Nanobody variants against a Caenorhabditis SXP/RAL-2 protein

A tyrosine followed directly by a proline stands out on the helical surface of this target, a Caenorhabditis SXP/RAL-2 family protein containing an Ani s 5-like cation-binding domain. Around it lie hydrophobic side chains, several polar ones and neighboring loops.

Target sequence: MFKQLVLLSFCAFLAHATMNLPTQEEYDAELKAAGMTQGGIDGLRALSQKFVSQYPIVQANKEASDKFLADYNVEVQNYVKSMSPEDQKVYADSLKKYGLA

Starting nanobody: QVQLVESGGGMVQPGGSLRLSCAASGVKLVMGFSSWVRRAPGKGPEWVSTIYGRRGTTSYADSVKGRFTISRDNAKNTLYLQMNSLKPEDTALYYCATLEYTVEGFQRHWGQGTQVTVSS

This is the structural model for those sequences.
Amino acid sequence: MFKQLVLLSFCAFLAHATMNLPTQEEYDAELKAAGMTQGGIDGLRALSQKFVSQYPIVQANKEASDKFLADYNVEVQNYVKSMSPEDQKVYADSLKKYGLA
Amino acid sequence: QVQLVESGGGMVQPGGSLRLSCAASGVKLVMGFSSWVRRAPGKGPEWVSTIYGRRGTTSYADSVKGRFTISRDNAKNTLYLQMNSLKPEDTALYYCATLEYTVEGFQRHWGQGTQVTVSS
């Protein structure tokens, strides 16, 4: 069974019972404060917006949702690889903060 | 162990109302996408509504906009669907569904469903 690497600003996180997921605005601000470029932030936000708009439409169809989730994981991985090493580190650190890495 | 337990279904006349509940354990609904999905007799599953994020952003299928309201009580970890102005076409088995993000990736969870029957 493949481990799926998944991301992102609103997705479910394994966190302590007292933690809440950040809003998109809060996450963007956290990334900026950690030194991510605006281009890096904008791309991650676009990926988040794509997920929240598209997943509900396909979720009731197992085949379509499986394909969407697999394609989305690839799309995010490719985007992160295209980022500068510095932006990649900020992103990786954010995943650790939310218990995702 | 994640469990999603739906309740509140039943028989109702056209124009009536019902409120469905989904009690969740083993997953925090505020931490993901929570949805209602329905399956009418002889049809495939149809997405009805989703709530996600800390602020509780909602979305609805066109067929239910203005009649159905999704909501979430984070303290009770419970999802609701208020269904008003019910039509015979709303007759279906209604499922609670969640999408959870874990270190192992996206995990989908489904309840067993609660029956809604709208008839004269």
């Amino acid at each position: 069974m493949f481990k799926q690497l998944v991301l992102l600003s609103f997705c479910a996180f394994l966190a302590h019972a007292t933690m809440n997921l950040p809003t998109q605005e809060e996450y963007d601000a956290e990334l900026k404060a950690a030194g991510m470029t605006q281009g890096g932030i904008d791309g991650l936000r676009a990926l988040s917006q794509k997920f929240v708009s598209q997943y509900p439409i396909v979720q009731a169809n197992k085949e379509a949702s499986d394909k969407f989730l697999a394609d989305y994981n690839v799309e995010v991985q490719n985007y992160v690889k295209s980022m500068s090493p510095e932006d990649q580190k900020v992103y990786a650190d954010s995943l650790k903060k939310y218990g995702l890495a | 162990q994640v469990q999603l337990v739906e309740s509140g279904g039943g028989m109702v006349q056209p124009g009536g109302s019902l409120r469905l509940s989904c009690a969740a354990s083993g997953v925090k609904l505020v931490m993901g996408f929570s949805s209602w999905v329905r399956r009418a007799p002889g049809k495939g599953p149809e997405w009805v509504s989703t709530i996600y994020g800390r602020r509780g952003t909602t979305s609805y299928a066109d067929s239910v906009k203005g009649r159905f309201t999704i909501s979430r009580d984070n303290a009770k970890n419970t999802l609701y669907l208020q269904m008003n102005s019910l039509k015979p076409e709303d007759t279906a088995l209604y499922y609670c569904a969640t999408l959870e993000y874990t270190v192992e990736g996206f995990q989908r969870h489904w309840g067993q469903g609660t029956q809604v029957t709208v008839s004269s």

All structures and outcomes here are computed, and none has been checked by experiment. Numbering is sequential along each chain and follows no antibody scheme. Swaps are always in the binder, and each candidate is built on and compared with the incumbent, the best design so far.

1. T50W/R55K is predicted to be beneficial and becomes the incumbent. In CDR2, T50 touches only target P56, whereas W50 spreads across target V52, Y55 and P56. Binder position 55 rests against target T23 as either arginine or lysine. The broad indole covering more of the helix is the likely gain, though the swaps are not separated.

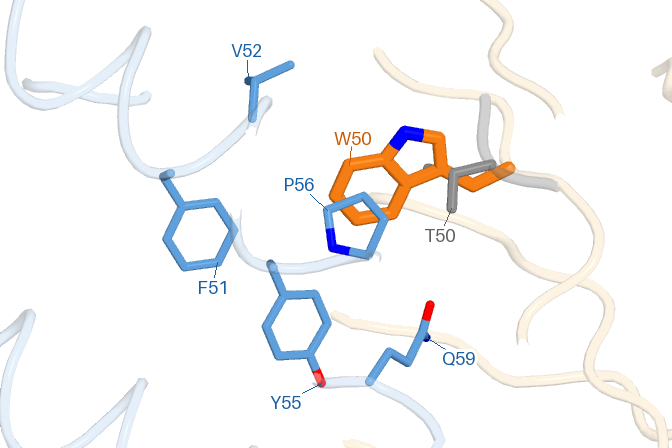
T50W, with the old side chain in gray, the new one in orange, and target residues including V52, Y55 and P56 in blue. Dashes in these pictures mark polar contacts in a single prediction; the description keeps to bonds found in a majority of the models.

2. W50T/R108Q is predicted to be deleterious. It removes the indole along with a CDR3 arginine that hydrogen-bonds to target S65, forms a salt bridge with D66 and lies against L69. The candidate cannot be placed reliably on the target, so its new contacts are unknown.

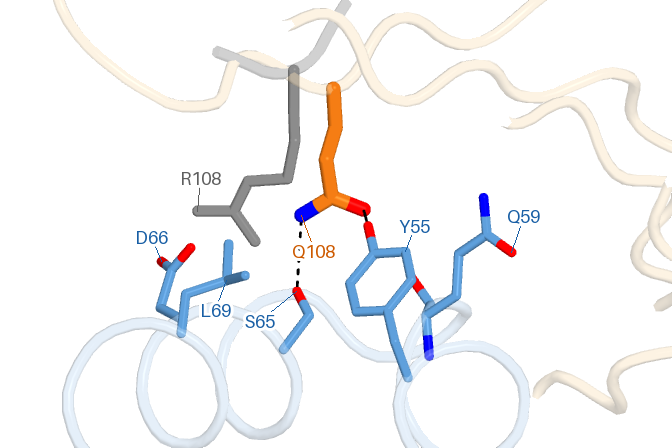
R108Q beside target S65, D66 and L69.

3. For S35Y/F106Y, the prediction is strongly deleterious. In the incumbent, S35 of CDR1 hydrogen-bonds to target Q59, and F106 of CDR3 sits among target F10, F51, L69 and N73. No dependable complex emerges. Tyrosine may be too bulky at the first position, or its hydroxyl may be costly to bury at the second.

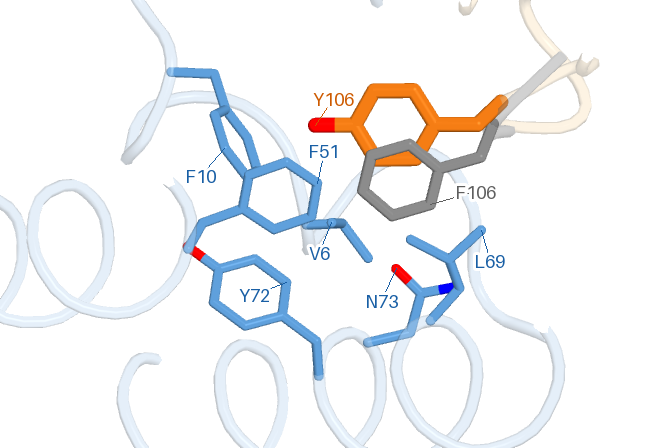
F106Y, laid onto the incumbent's pose, among target F10, F51, L69 and N73.

4. W50T/E104S is predicted to be deleterious. Threonine keeps only target P56 from the tryptophan's patch. In CDR3, E104 has a backbone hydrogen bond to target K3, while S104 just grazes K3 and Q4. The binder also shifts, and its R108 leaves target L69. This again suggests that the large ring at position 50 matters, without isolating it.

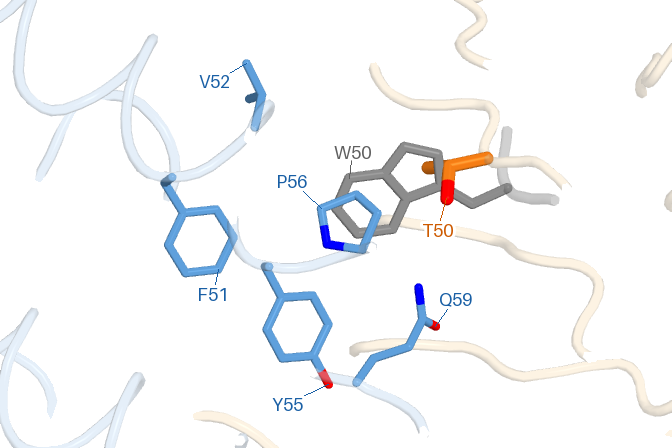
W50T against target V52, Y55 and P56.

5. Y52M/Y101V also comes out as deleterious in the prediction. In CDR2, methionine keeps target V52 but trades F13 for F10 and L14. In CDR3, Y101 hydrogen-bonds to the backbone of target K3 and touches V6 and L7, whereas V101 meets target C11. Despite new contacts elsewhere, binder F33 loses target F51 and V52, and binder W50 loses target Y55, so disturbed aromatic packing may be the cost.

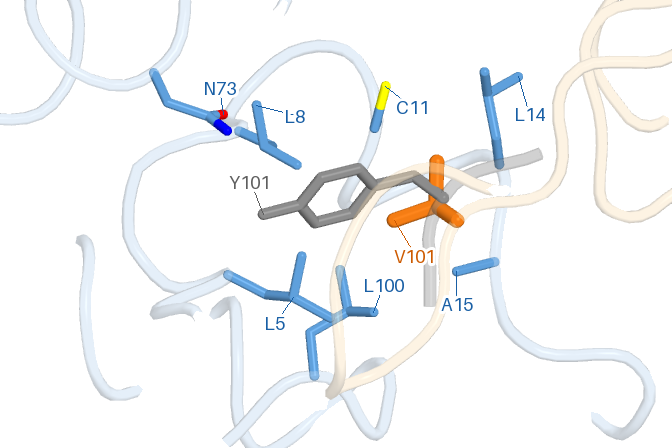
Y101V near target L5, L8, C11 and L14.

6. E100Y/Y101V is predicted to be strongly beneficial, and both swaps carry forward. V101 replaces the tyrosine's contacts at target K3, V6 and L7 with a hydrogen bond between its backbone and that of target L14. E100 has no stable partner, and Y100 only brushes target L14, while framework W110 gains target Q59. These modest changes hardly explain so large an effect, though removing a charge near a hydrophobic loop could help. Since Y101V also appears in candidate 5, its companion swap seems to matter.

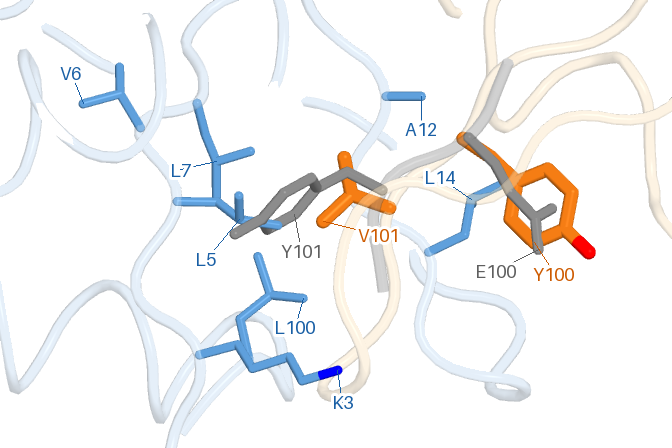
E100Y/Y101V with target K3, V6, L7 and L14.

7. A strongly deleterious effect is predicted for E104S/R108E. Position 104 makes little contact before or after. E108 finds a hydrogen bond to target Y55 but gives up the arginine's hold on S65, D66 and L69, and binder W110 loses target Q59. Reversing the charge near the target's acidic D66 is the most plausible cause.

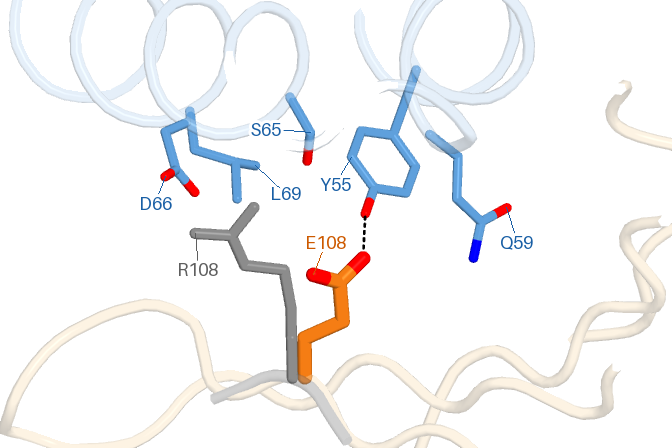
R108E beside target Y55, S65, D66 and L69.

8. R54T/R108Q is predicted to be strongly deleterious. In CDR2, R54 pairs with target E26 and hydrogen-bonds to the backbone of L21, while binder R108 pairs with target D66. Neither neutral replacement can form a salt bridge, but with no trustworthy placement of this candidate, the loss cannot be divided between them.

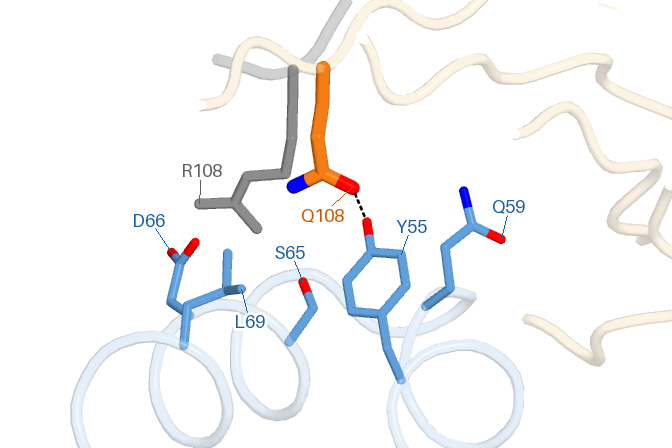
R108Q near target Q59, S65, D66 and L69.

9. With W50G/R108I, the predicted effect is again strongly deleterious. Glycine has no side chain to cover target V52, Y55 and P56, and isoleucine offers no polar group to target S65 or D66. The binder's position is uncertain, so this explanation rests on the incumbent's contacts.

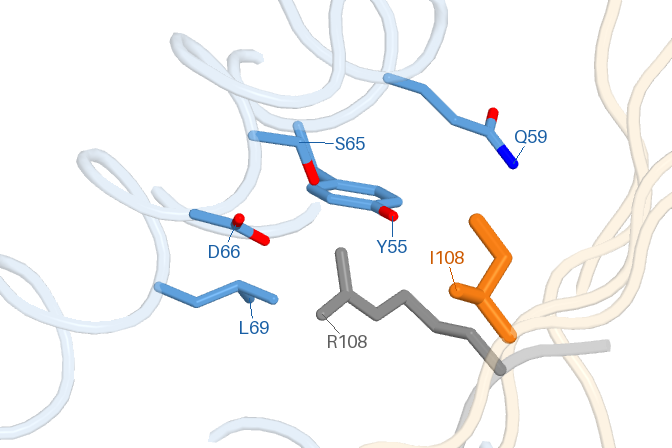
R108I with target S65, D66 and L69.

10. G32A/V101L is predicted to be neutral, and the incumbent stays. In CDR1, G32 skims target L14 and L21, and A32 has no lasting contact. L101 exchanges the backbone bond to target L14 for packing against target L7 and L100, possibly an even trade.

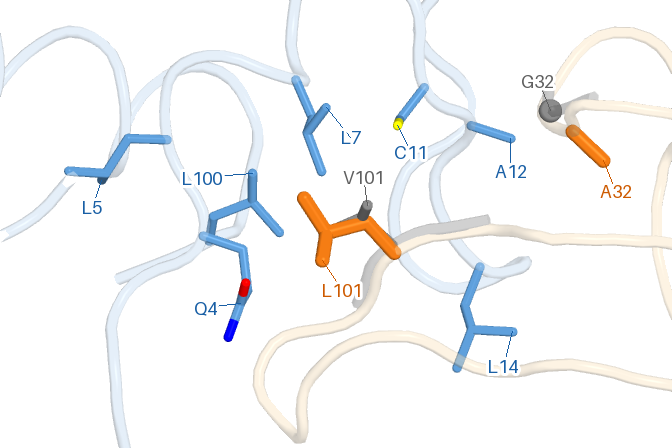
G32A/V101L near target L7, L14 and L100.

11. R54S/L99I is predicted to be beneficial and takes over as the incumbent. S54 loses the salt bridge to target E26 but lies against N20 and bonds backbone to backbone with L21. In CDR3, I99 retains the leucine's contacts with target F51 and Y55 and adds L69. Binder F33 also gains target F10. Either swap could be responsible, but the E26 salt bridge appears dispensable here, which casts suspicion on R108Q in candidate 8.

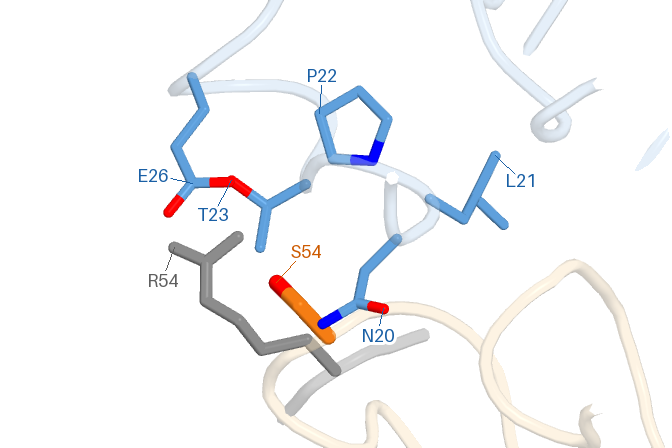
R54S alongside target N20, L21 and E26.

12. The prediction for F106P/R108K is strongly deleterious. Proline removes a ring seated among target V6, F51, L69, Y72 and N73, and it constrains the CDR3 backbone. Lysine keeps the positive charge but may not reach target S65 and D66 together as arginine does. No reliable complex is available to test either idea.

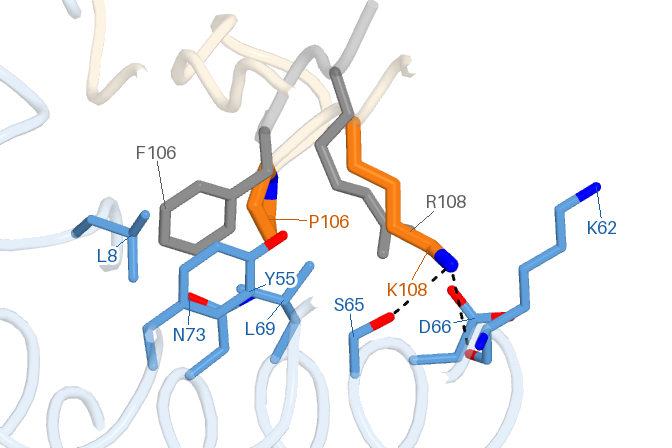
F106P/R108K with target S65, D66, L69 and N73.

13. I99V/F106V is predicted to be strongly deleterious. V99 no longer reaches target L69. V106 keeps target Y72 and N73, adding a backbone hydrogen bond to the latter, but loses V6, F51 and L69. The binder shifts, and framework W47 comes off target P56. Both replacements are hydrophobic, which suggests that this patch also needs enough side-chain volume.

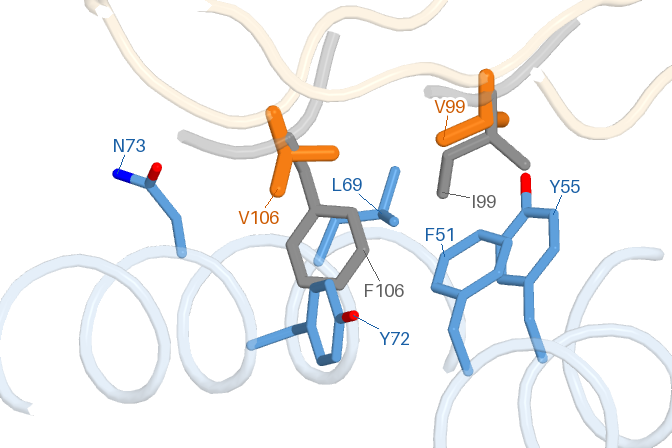
I99V/F106V near target F51, Y55, L69, Y72 and N73, with the old binder laid onto the new pose.

14. G53A/Y100D is likewise predicted to be strongly deleterious. Contacts do not explain it: G53 in CDR2 only grazes target L21, Y100 has no consistent partner, and the candidate has no convincing placement. The loop may need glycine's flexibility, or an acid at binder position 100 may be unfavorable, which would fit candidate 6.

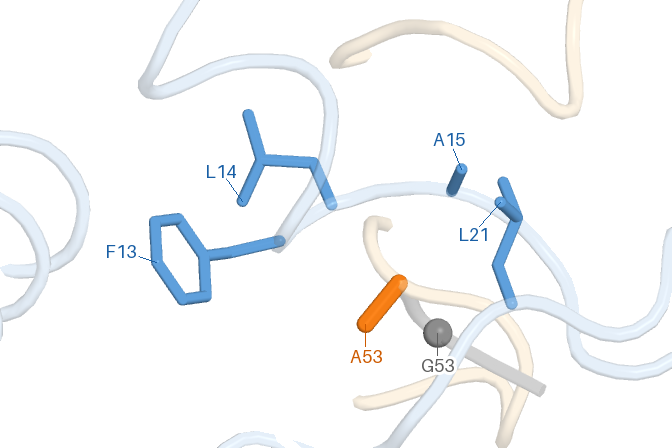
G53A near target F13, L14, A15 and L21.

15. Y52L/T102I is predicted to be deleterious. Y52 rests on target V52, while L52 meets target F10 instead. CDR3 position 102 stays at the margin of the interface. Binder W47 gains target I57, but, as in candidate 5, binder F33 loses target F51 and binder W50 loses target Y55. A ring at position 52 may support these other aromatics.

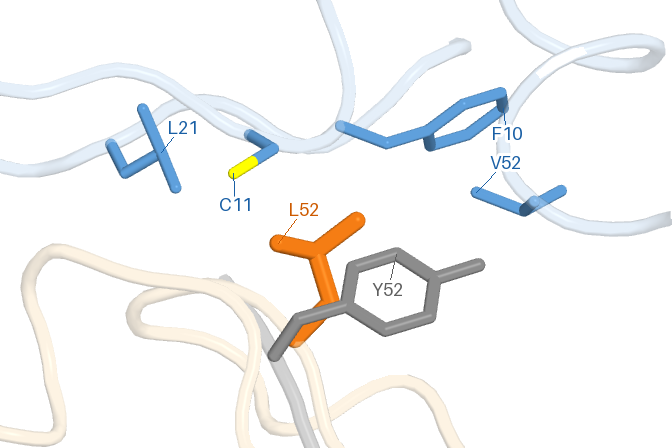
Y52L with target F10, L21 and V52.

16. A neutral result is predicted for V30L/Y52W, which is not carried forward. In CDR1, L30 preserves the valine's contact with target N20 and its backbone bond to L21. W52 keeps target V52 and adds L21, and binder V101 picks up target A12. This fits a preference for an aromatic at position 52, with no evident reward for a larger one.

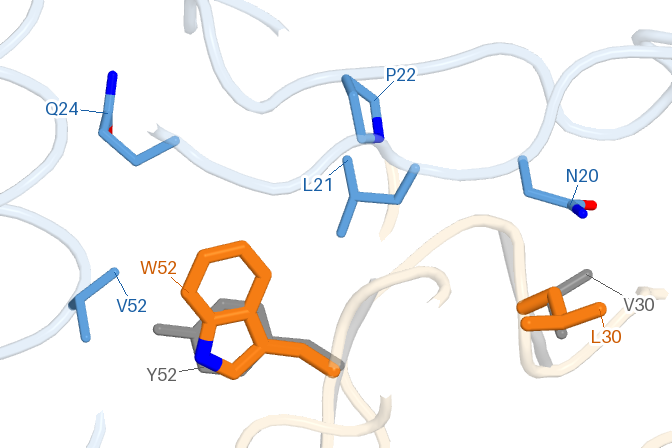
V30L/Y52W beside target N20, L21 and V52.

17. V27F/V101L is predicted to be neutral too, leaving the incumbent in place. CDR1 position 27 makes no persistent contact in either form. V101 lightly touches target L5, L14 and L100, while L101 settles against target L8. As in candidate 10, this position seems to accept either aliphatic residue.

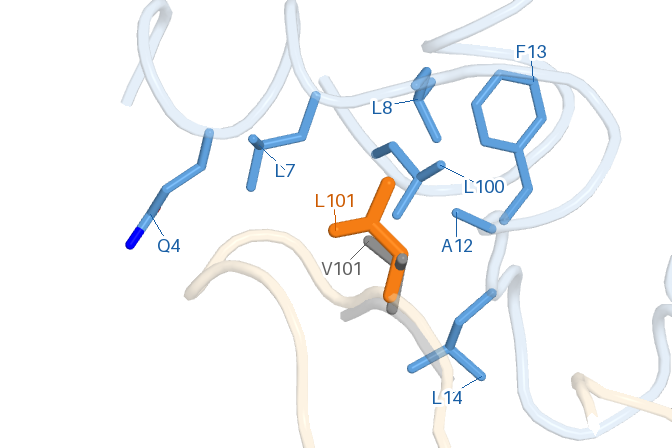
V101L near target L8, L14 and L100.

18. K28W/F33W is predicted to be strongly deleterious. In CDR1, K28 has no stable contact and W28 merely brushes target A17. F33 nestles among target F10, F13, L21, F51 and V52, of which W33 retains only F51 and V52. Binder W50 also loses target Y55, and binder Y52 loses target V52. The larger ring at position 33 probably fits poorly and unsettles its neighbors.

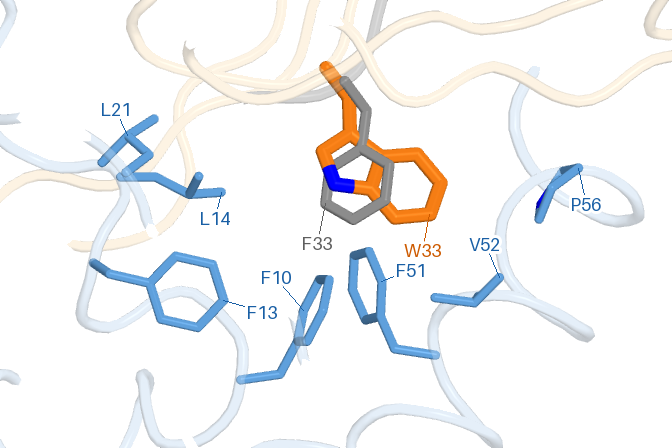
F33W among target F10, F13, L21, F51 and V52.

The best design overall is candidate 11, which carries T50W/R54S/R55K/L99I/E100Y/Y101V. It is predicted to be far better than the start, and its interface is modelled with confidence.

Final sequence: QVQLVESGGGMVQPGGSLRLSCAASGVKLVMGFSSWVRRAPGKGPEWVSWIYGSKGTTSYADSVKGRFTISRDNAKNTLYLQMNSLKPEDTALYYCATIYVTVEGFQRHWGQGTQVTVSS

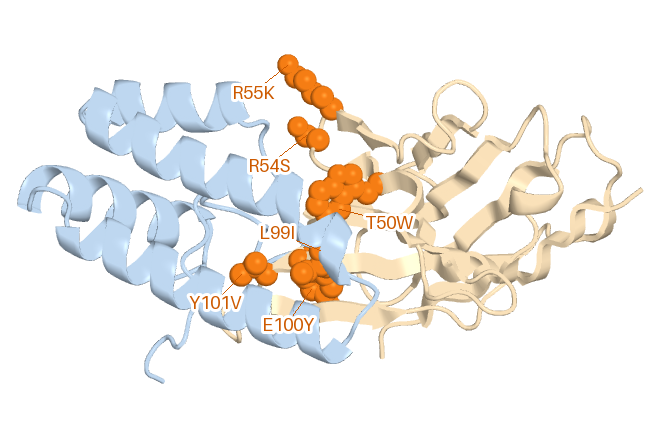
The whole final complex, with the target in pale blue, the binder in pale orange and side chains that differ from the start as orange spheres.

The predictions favor a binder that covers the target's helical patch of F51, V52, Y55, P56 and L69 with well-fitted hydrophobic side chains. On the binder, that means tryptophan at 50, phenylalanine at 33 and 106, isoleucine at 99 and an aromatic at 52, supported by framework W47. Around this core, the favored polar contacts join binder R108 to target S65 and D66, binder S35 to target Q59, and the backbone at binder positions 30 and 54 to target L21. Binder positions 27, 30 and 101 appear tolerant of the hydrophobic swaps tried.

The predictions argue against shrinking binder positions 50 or 106, enlarging 33 or 35, removing the ring at 52, replacing G53 or R108, and placing an acid at 100. Because every candidate pairs two swaps, each of these preferences remains an inference.